User: The target is a lasso peptide biosynthesis PqqD family chaperone from Paenibacillus: MIAALTLDSCVRQGEEHLASDIEGEKVLLHTGTYAYYNLGDIGGDIWSRLEGAATVRQVVDALMIDYAVERPECERRVLDFLEQLREQGLIRVEA

The starting antibody Fv, with heavy (HC) and light (LC) chains each numbered sequentially: VH: EVQLVQSGPELKKPGASVKVSCKASGYTFTSYNINWVRQAPGQGLEWMGWIVTSTGEPTYADDFKGRFVFSLDTSVSTAYLQISSLKAEDTAVYYCERGYPYDNWGQGTLVTVSS VL: DIQVTQSPSSLSASVGDRVTITCITSTDFFFRLNWYQQKPGKVPKLLISGATTLEPGVPSRFSGSGSGTDFTLTISSLQPEDVATYYCLQEQIFTDTFGQGTKVEIK

All structures and binding effects here are computed, not measured.

What's the likely effect of HC Val52 to His with HC Pro58 to Ile?

Reply: Likely a large loss in binding. In CDR-H2, HC Val52 rests against target Ala68, Val69 and Glu70, while HC Pro58 only grazes that alanine. The candidate cannot be placed reliably on the target. Histidine may be too bulky, or the loop may need proline's rigidity.

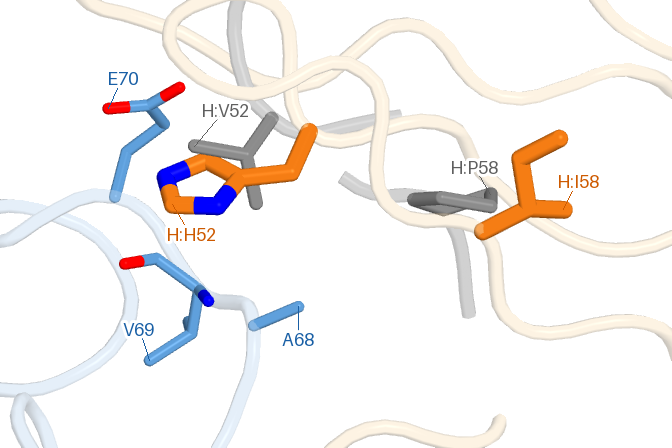
HC Val52 to His and HC Pro58 to Ile near target Ala68, Val69 and Glu70, with old side chains gray, new ones orange and target residues blue. Each close-up shows one of several predicted models, with close polar atoms joined by dashes; a bond that most other predictions lack is treated as absent in the text.

User: Does LC Glu91 to Asp cost us anything in binding?

Reply: Yes, predicted binding falls sharply. This CDR-L3 glutamate forms salt bridges with target Arg76 and Arg77, whereas aspartate reaches only Arg77. The charge is unchanged, so side-chain length appears to matter.

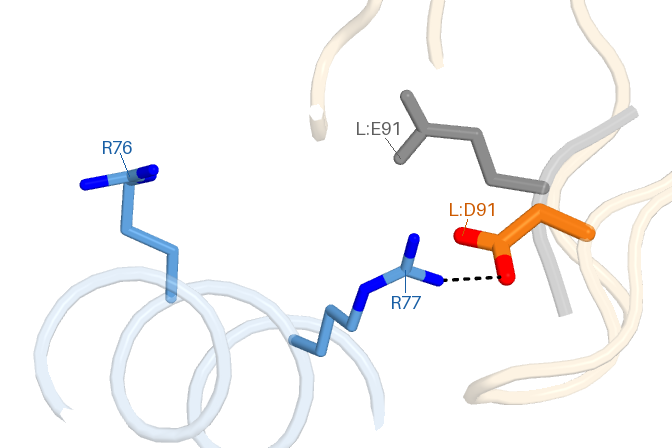
LC Glu91 to Asp beside target Arg76 and Arg77.

User: How does LC Phe31 to Tyr fare against the incumbent?

Reply: It fares better in the predictions and becomes the incumbent. The CDR-L1 phenylalanine lies against target Phe81, and its backbone hydrogen-bonds to target Gln84. Tyrosine adds a hydroxyl but only brushes Gln84, so these contacts don't explain the gain.

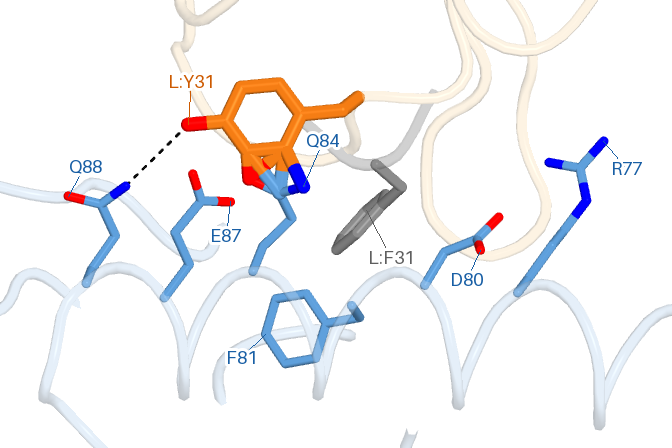
LC Phe31 to Tyr near target Asp80, Phe81 and Gln84.

User: What consequence does LC Tyr31 to Phe with LC Asp96 to Tyr have for binding?

Reply: Modelled binding becomes much weaker, and no dependable complex emerges. The first replacement undoes the previous gain, and the second removes a CDR-L3 charge that pairs with target Arg77. Since the starting design docks with LC Phe31, the lost salt bridge is the likelier culprit.

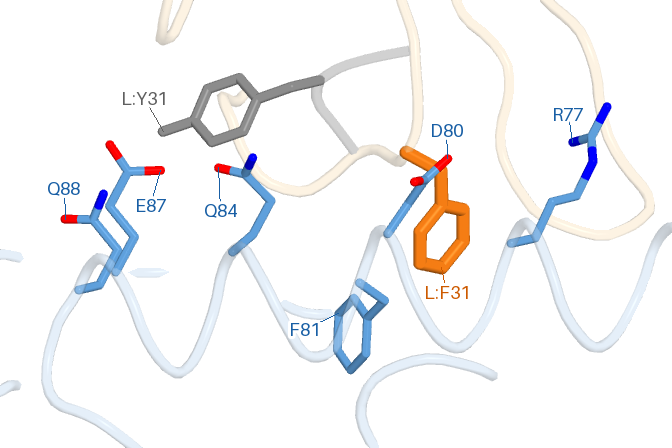
LC Tyr31 to Phe, overlaid on the incumbent's pose near target Phe81 and Gln84.

User: What's the likely effect of HC Ser31 to His with LC Glu91 to Gln?

Reply: Likely a steep loss in binding. Either residue at HC position 31, in CDR-H1, only skims the target. LC Gln91 still touches target Arg77 but cannot form salt bridges, which suggests that glutamate's shape without its charge is insufficient.

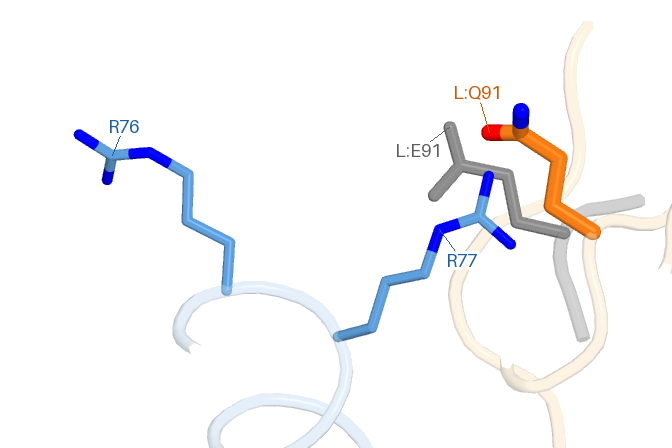
LC Glu91 to Gln beside target Arg76 and Arg77.

User: Does LC Phe29 to Glu with LC Ile93 to Leu cost us any binding?

Reply: No, it gains predicted binding, and both replacements carry forward. In CDR-L3, LC Leu93 keeps isoleucine's hydrophobic contacts with target Ile42, Ile46 and Phe81, adding packing and a backbone hydrogen bond with Arg77. In CDR-L1, LC Glu29 touches target Asn38 instead of the patch around Tyr37, Leu39 and Leu85, which LC Phe30 covers in this candidate. Leucine may fit better, but neither replacement is tested alone.

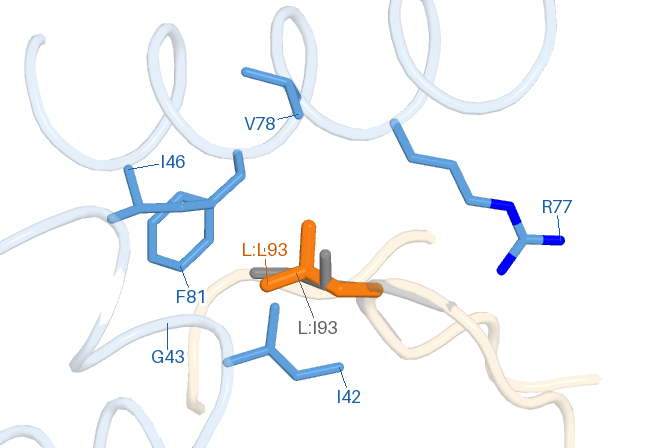
LC Ile93 to Leu among target Ile42, Ile46, Arg77 and Phe81.

User: How does HC Tyr100 to Ala with LC Phe30 to Leu compare with the incumbent?

Reply: It is predicted to fare worse. HC Tyr100, in CDR-H3, leans on target Pro72 and Arg76, while alanine contacts Glu73 instead. LC Phe30 spans target Tyr37, Leu39, Phe81, Gln84, Leu85 and Gln88, of which leucine retains only Phe81 and Gln84. Losing either broad aromatic surface could be responsible.

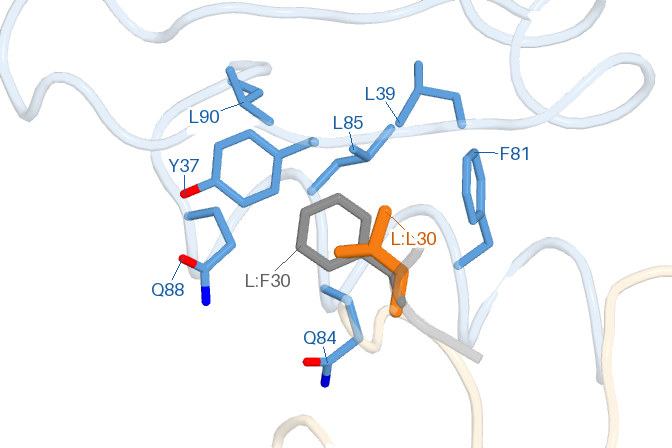
LC Phe30 to Leu near target Tyr37, Leu39, Phe81 and Gln84.

User: What do LC Glu91 to Trp and LC Leu93 to Asp do to binding?

Reply: Computed binding becomes far weaker. Tryptophan lies against target Arg77 but forfeits the salt bridges. Aspartate touches target Ile42 and hydrogen-bonds to its backbone, yet loses Ile46, Arg77 and Phe81. Putting a charge in such oily surroundings is probably costly too.

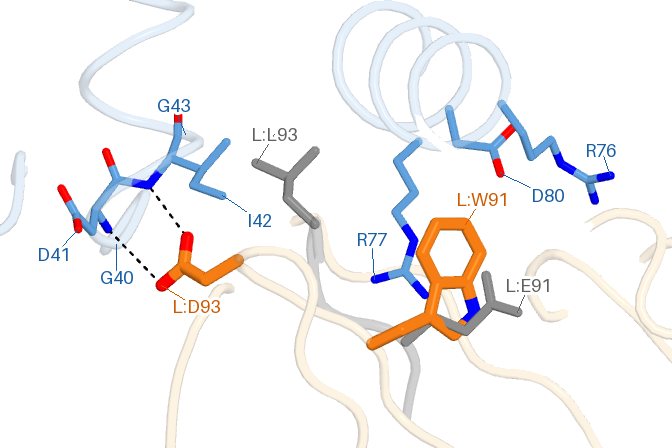
LC Leu93 to Asp and LC Glu91 to Trp near target Ile42, Arg76 and Arg77.

User: What's the likely effect of HC Tyr32 to Leu with LC Glu91 to Thr?

Reply: Likely a large loss in binding. Leucine loosens the CDR-H1 contact with target Pro72, and the short, neutral threonine scarcely reaches target Arg77. HC Tyr100 finds new hydrogen bonds to target Glu73 and Asp80, apparently too little to offset the lost packing and salt bridges.

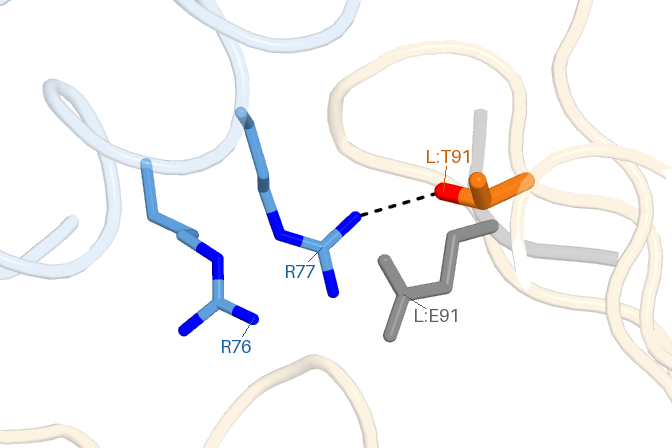
LC Glu91 to Thr beside target Arg76 and Arg77.

User: Does HC Asn33 to His with LC Glu91 to Phe cost us anything?

Reply: Yes, a great deal of predicted binding. HC Asn33, in CDR-H1, hydrogen-bonds to the backbone of target Glu70, an arrangement the larger histidine may disturb. Phenylalanine offers the target's arginines no countercharge. The candidate's placement is uncertain, so both explanations are inferences.

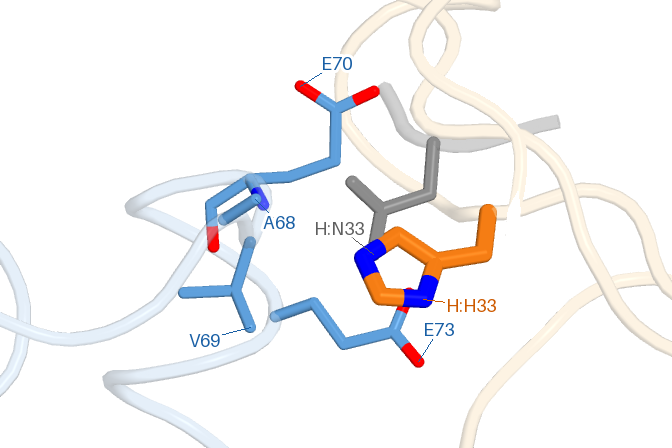
HC Asn33 to His near target Val69, Glu70 and Glu73.

User: How does HC Ser31 to Gly fare against the incumbent?

Reply: About equally in the predictions, so the incumbent stays. Serine only grazes target Glu70 and Pro72. Glycine gains a backbone hydrogen bond to Glu70, while HC Tyr32 slips off target Pro72. The serine side chain seems dispensable.

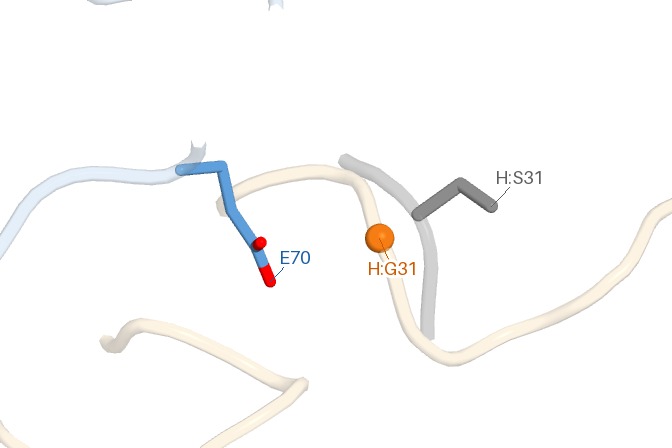
HC Ser31 to Gly beside target Glu70.

User: What consequence does HC Pro101 to Asp with LC Gln92 to Leu have?

Reply: Essentially none for predicted binding, and neither is kept. HC position 101 makes no lasting target contact either way, though its CDR-H3 neighbours gain hydrogen bonds and HC Thr59 loses its bond to target Ala68. LC position 92 holds target Arg77 through its backbone, which leucine does too.

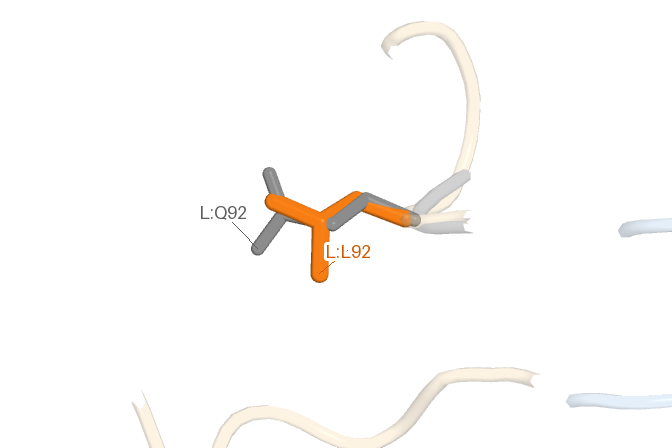
LC Gln92 to Leu, with no target residue near enough to draw.

User: What's the likely effect of HC Val52 to Ala with LC Tyr31 to Phe?

Reply: Likely a gain in binding, making this the incumbent. Alanine stays against target Ala68 and Val69 but releases Glu70. LC Tyr31, by now touching target Phe81 and bonding to the Leu39 backbone, gives way to a phenylalanine whose backbone bonds to target Gln84. LC Phe94 also gains contact with target Arg77. A smaller residue may help CDR-H2 settle, but the credit cannot be divided, and tyrosine's earlier advantage may depend on its neighbours.

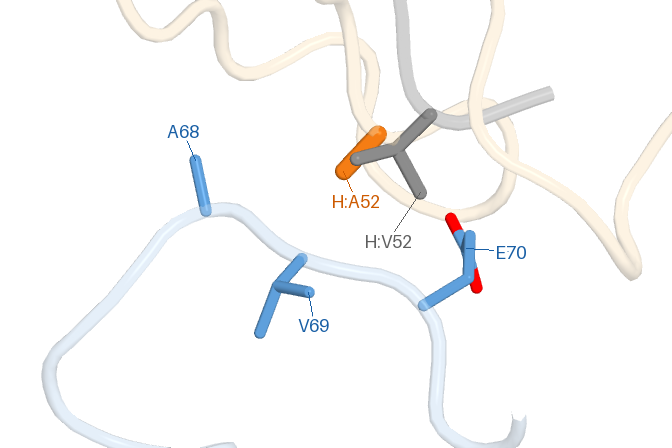
HC Val52 to Ala beside target Ala68, Val69 and Glu70.

User: Does HC Thr59 to Ser with LC Glu91 to Arg cost us any binding?

Reply: Yes, a severe loss is expected, and there is no trustworthy structure to inspect. Serine could in principle preserve threonine's CDR-H2 hydrogen bond to the backbone of target Ala68. Arginine reverses the charge facing target Arg76 and Arg77, making repulsion the more plausible cause.

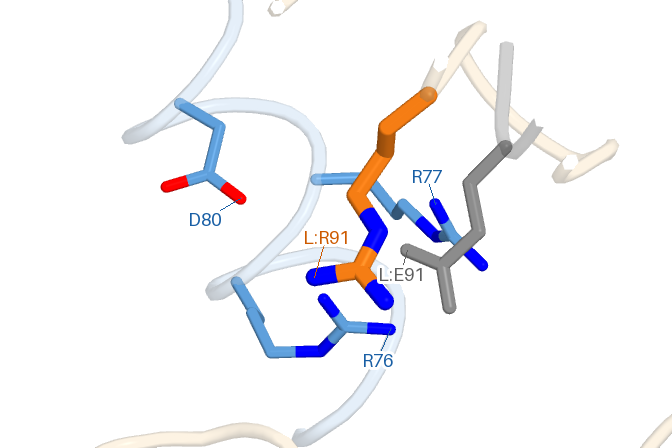
LC Glu91 to Arg near target Arg76, Arg77 and Asp80.

User: How does HC Tyr100 to His compare with the incumbent?

Reply: It fares worse in the predictions. Tyrosine now covers target Pro72, Glu73 and Arg76. Histidine keeps Glu73 and Arg76, even adding hydrogen bonds, but loses Pro72, as alanine does. The larger ring's packing may be worth more than those polar contacts.

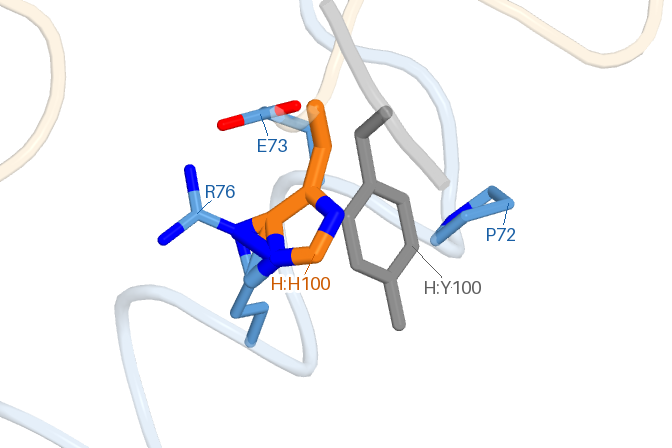
HC Tyr100 to His near target Pro72, Glu73 and Arg76.

User: What consequence does HC Ser54 to Asn with LC Gln92 to Pro have?

Reply: Modelled binding becomes weaker. In CDR-H2, asparagine keeps the backbone hydrogen bond to target Glu70 but loses the one from serine's hydroxyl. Proline preserves the backbone bond to target Arg77, though it may strain CDR-L3. Either could account for the decline.

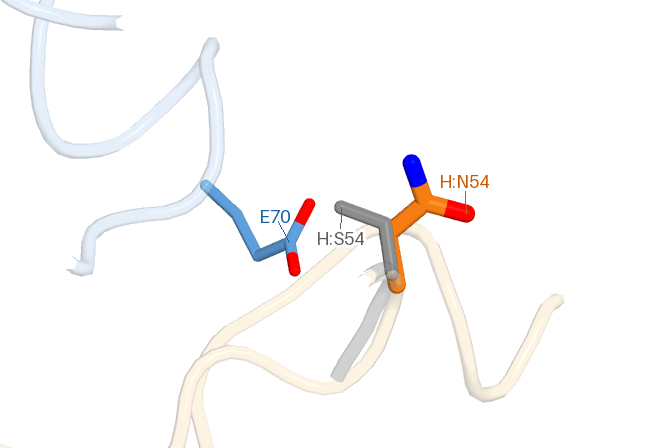
HC Ser54 to Asn beside target Glu70.

User: What's the likely effect of LC Phe30 to Ser?

Reply: Likely a loss in binding. The small, polar serine abandons the target's Tyr37, Leu39, Phe81 and Leu85 patch and merely brushes Gln84. LC Phe31 picks up some packing, apparently not enough. As a lone replacement, this points directly to the value of the ring at LC position 30.

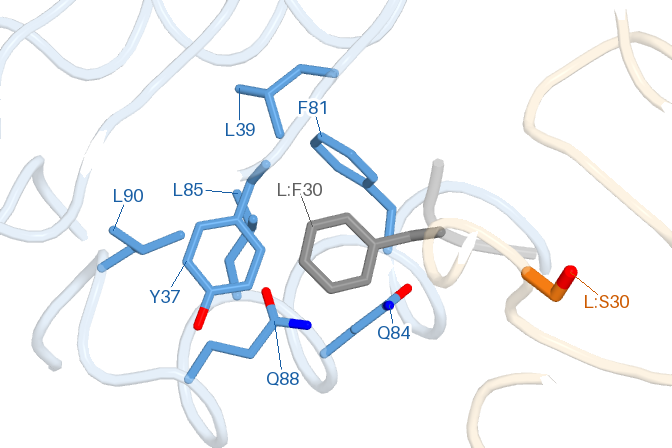
LC Phe30 to Ser near target Tyr37, Leu39, Phe81 and Leu85.

User: Does LC Glu29 to Ser with LC Glu91 to Gly cost us anything?

Reply: Yes, predicted binding drops steeply, leaving no well-defined complex. Serine removes a possibly unfavourable charge near target Glu25, while glycine removes the whole side chain that bridges target Arg76 and Arg77. The latter probably dominates, given the other candidates altered there.

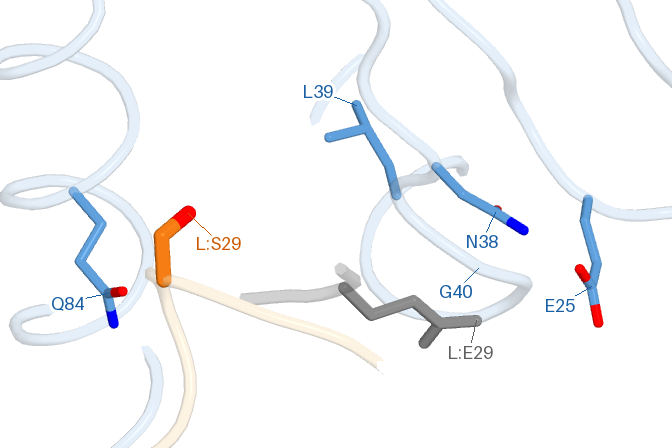
LC Glu29 to Ser, overlaid on the incumbent's pose near target Glu25 and Asn38.

User: Which design comes out best overall?

Reply: The one carrying HC Val52 to Ala, LC Phe29 to Glu and LC Ile93 to Leu, with LC position 31 back at phenylalanine. It is predicted to bind far better than the start, through a confidently modelled interface.

Its sequence is: VH: EVQLVQSGPELKKPGASVKVSCKASGYTFTSYNINWVRQAPGQGLEWMGWIATSTGEPTYADDFKGRFVFSLDTSVSTAYLQISSLKAEDTAVYYCERGYPYDNWGQGTLVTVSS VL: DIQVTQSPSSLSASVGDRVTITCITSTDEFFRLNWYQQKPGKVPKLLISGATTLEPGVPSRFSGSGSGTDFTLTISSLQPEDVATYYCLQEQLFTDTFGQGTKVEIK

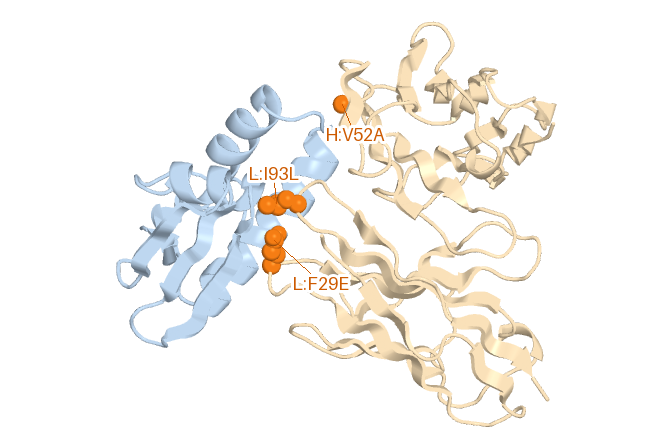
The final complex, with the target pale blue, the binder pale orange and side chains that differ from the start as orange spheres.

User: What does this target want from a binder?

Reply: Above all, the predictions favor glutamate at LC position 91, with the charge and reach to engage target Arg76 and Arg77. Every candidate altering it fares far worse, although only aspartate is tested alone. LC Asp96 appears to support that pairing.

They also favor hydrophobic cover: LC Phe30 over target Tyr37, Leu39 and Leu85, LC Leu93 against target Ile42, Ile46 and Phe81, and HC Tyr100 on target Pro72. LC Phe94 adds packing and LC Arg32 pairs with target Asp80, though neither is varied.

Along target Ala68 to Glu70, paired replacements suggest compact side chains: HC Ala52 for packing, with HC Asn33 and HC Ser54 for hydrogen bonds. The changes to avoid are added bulk along that stretch, smaller residues in place of LC Phe30 or HC Tyr100, charge at LC position 93, and loss of the acids facing the target's arginines.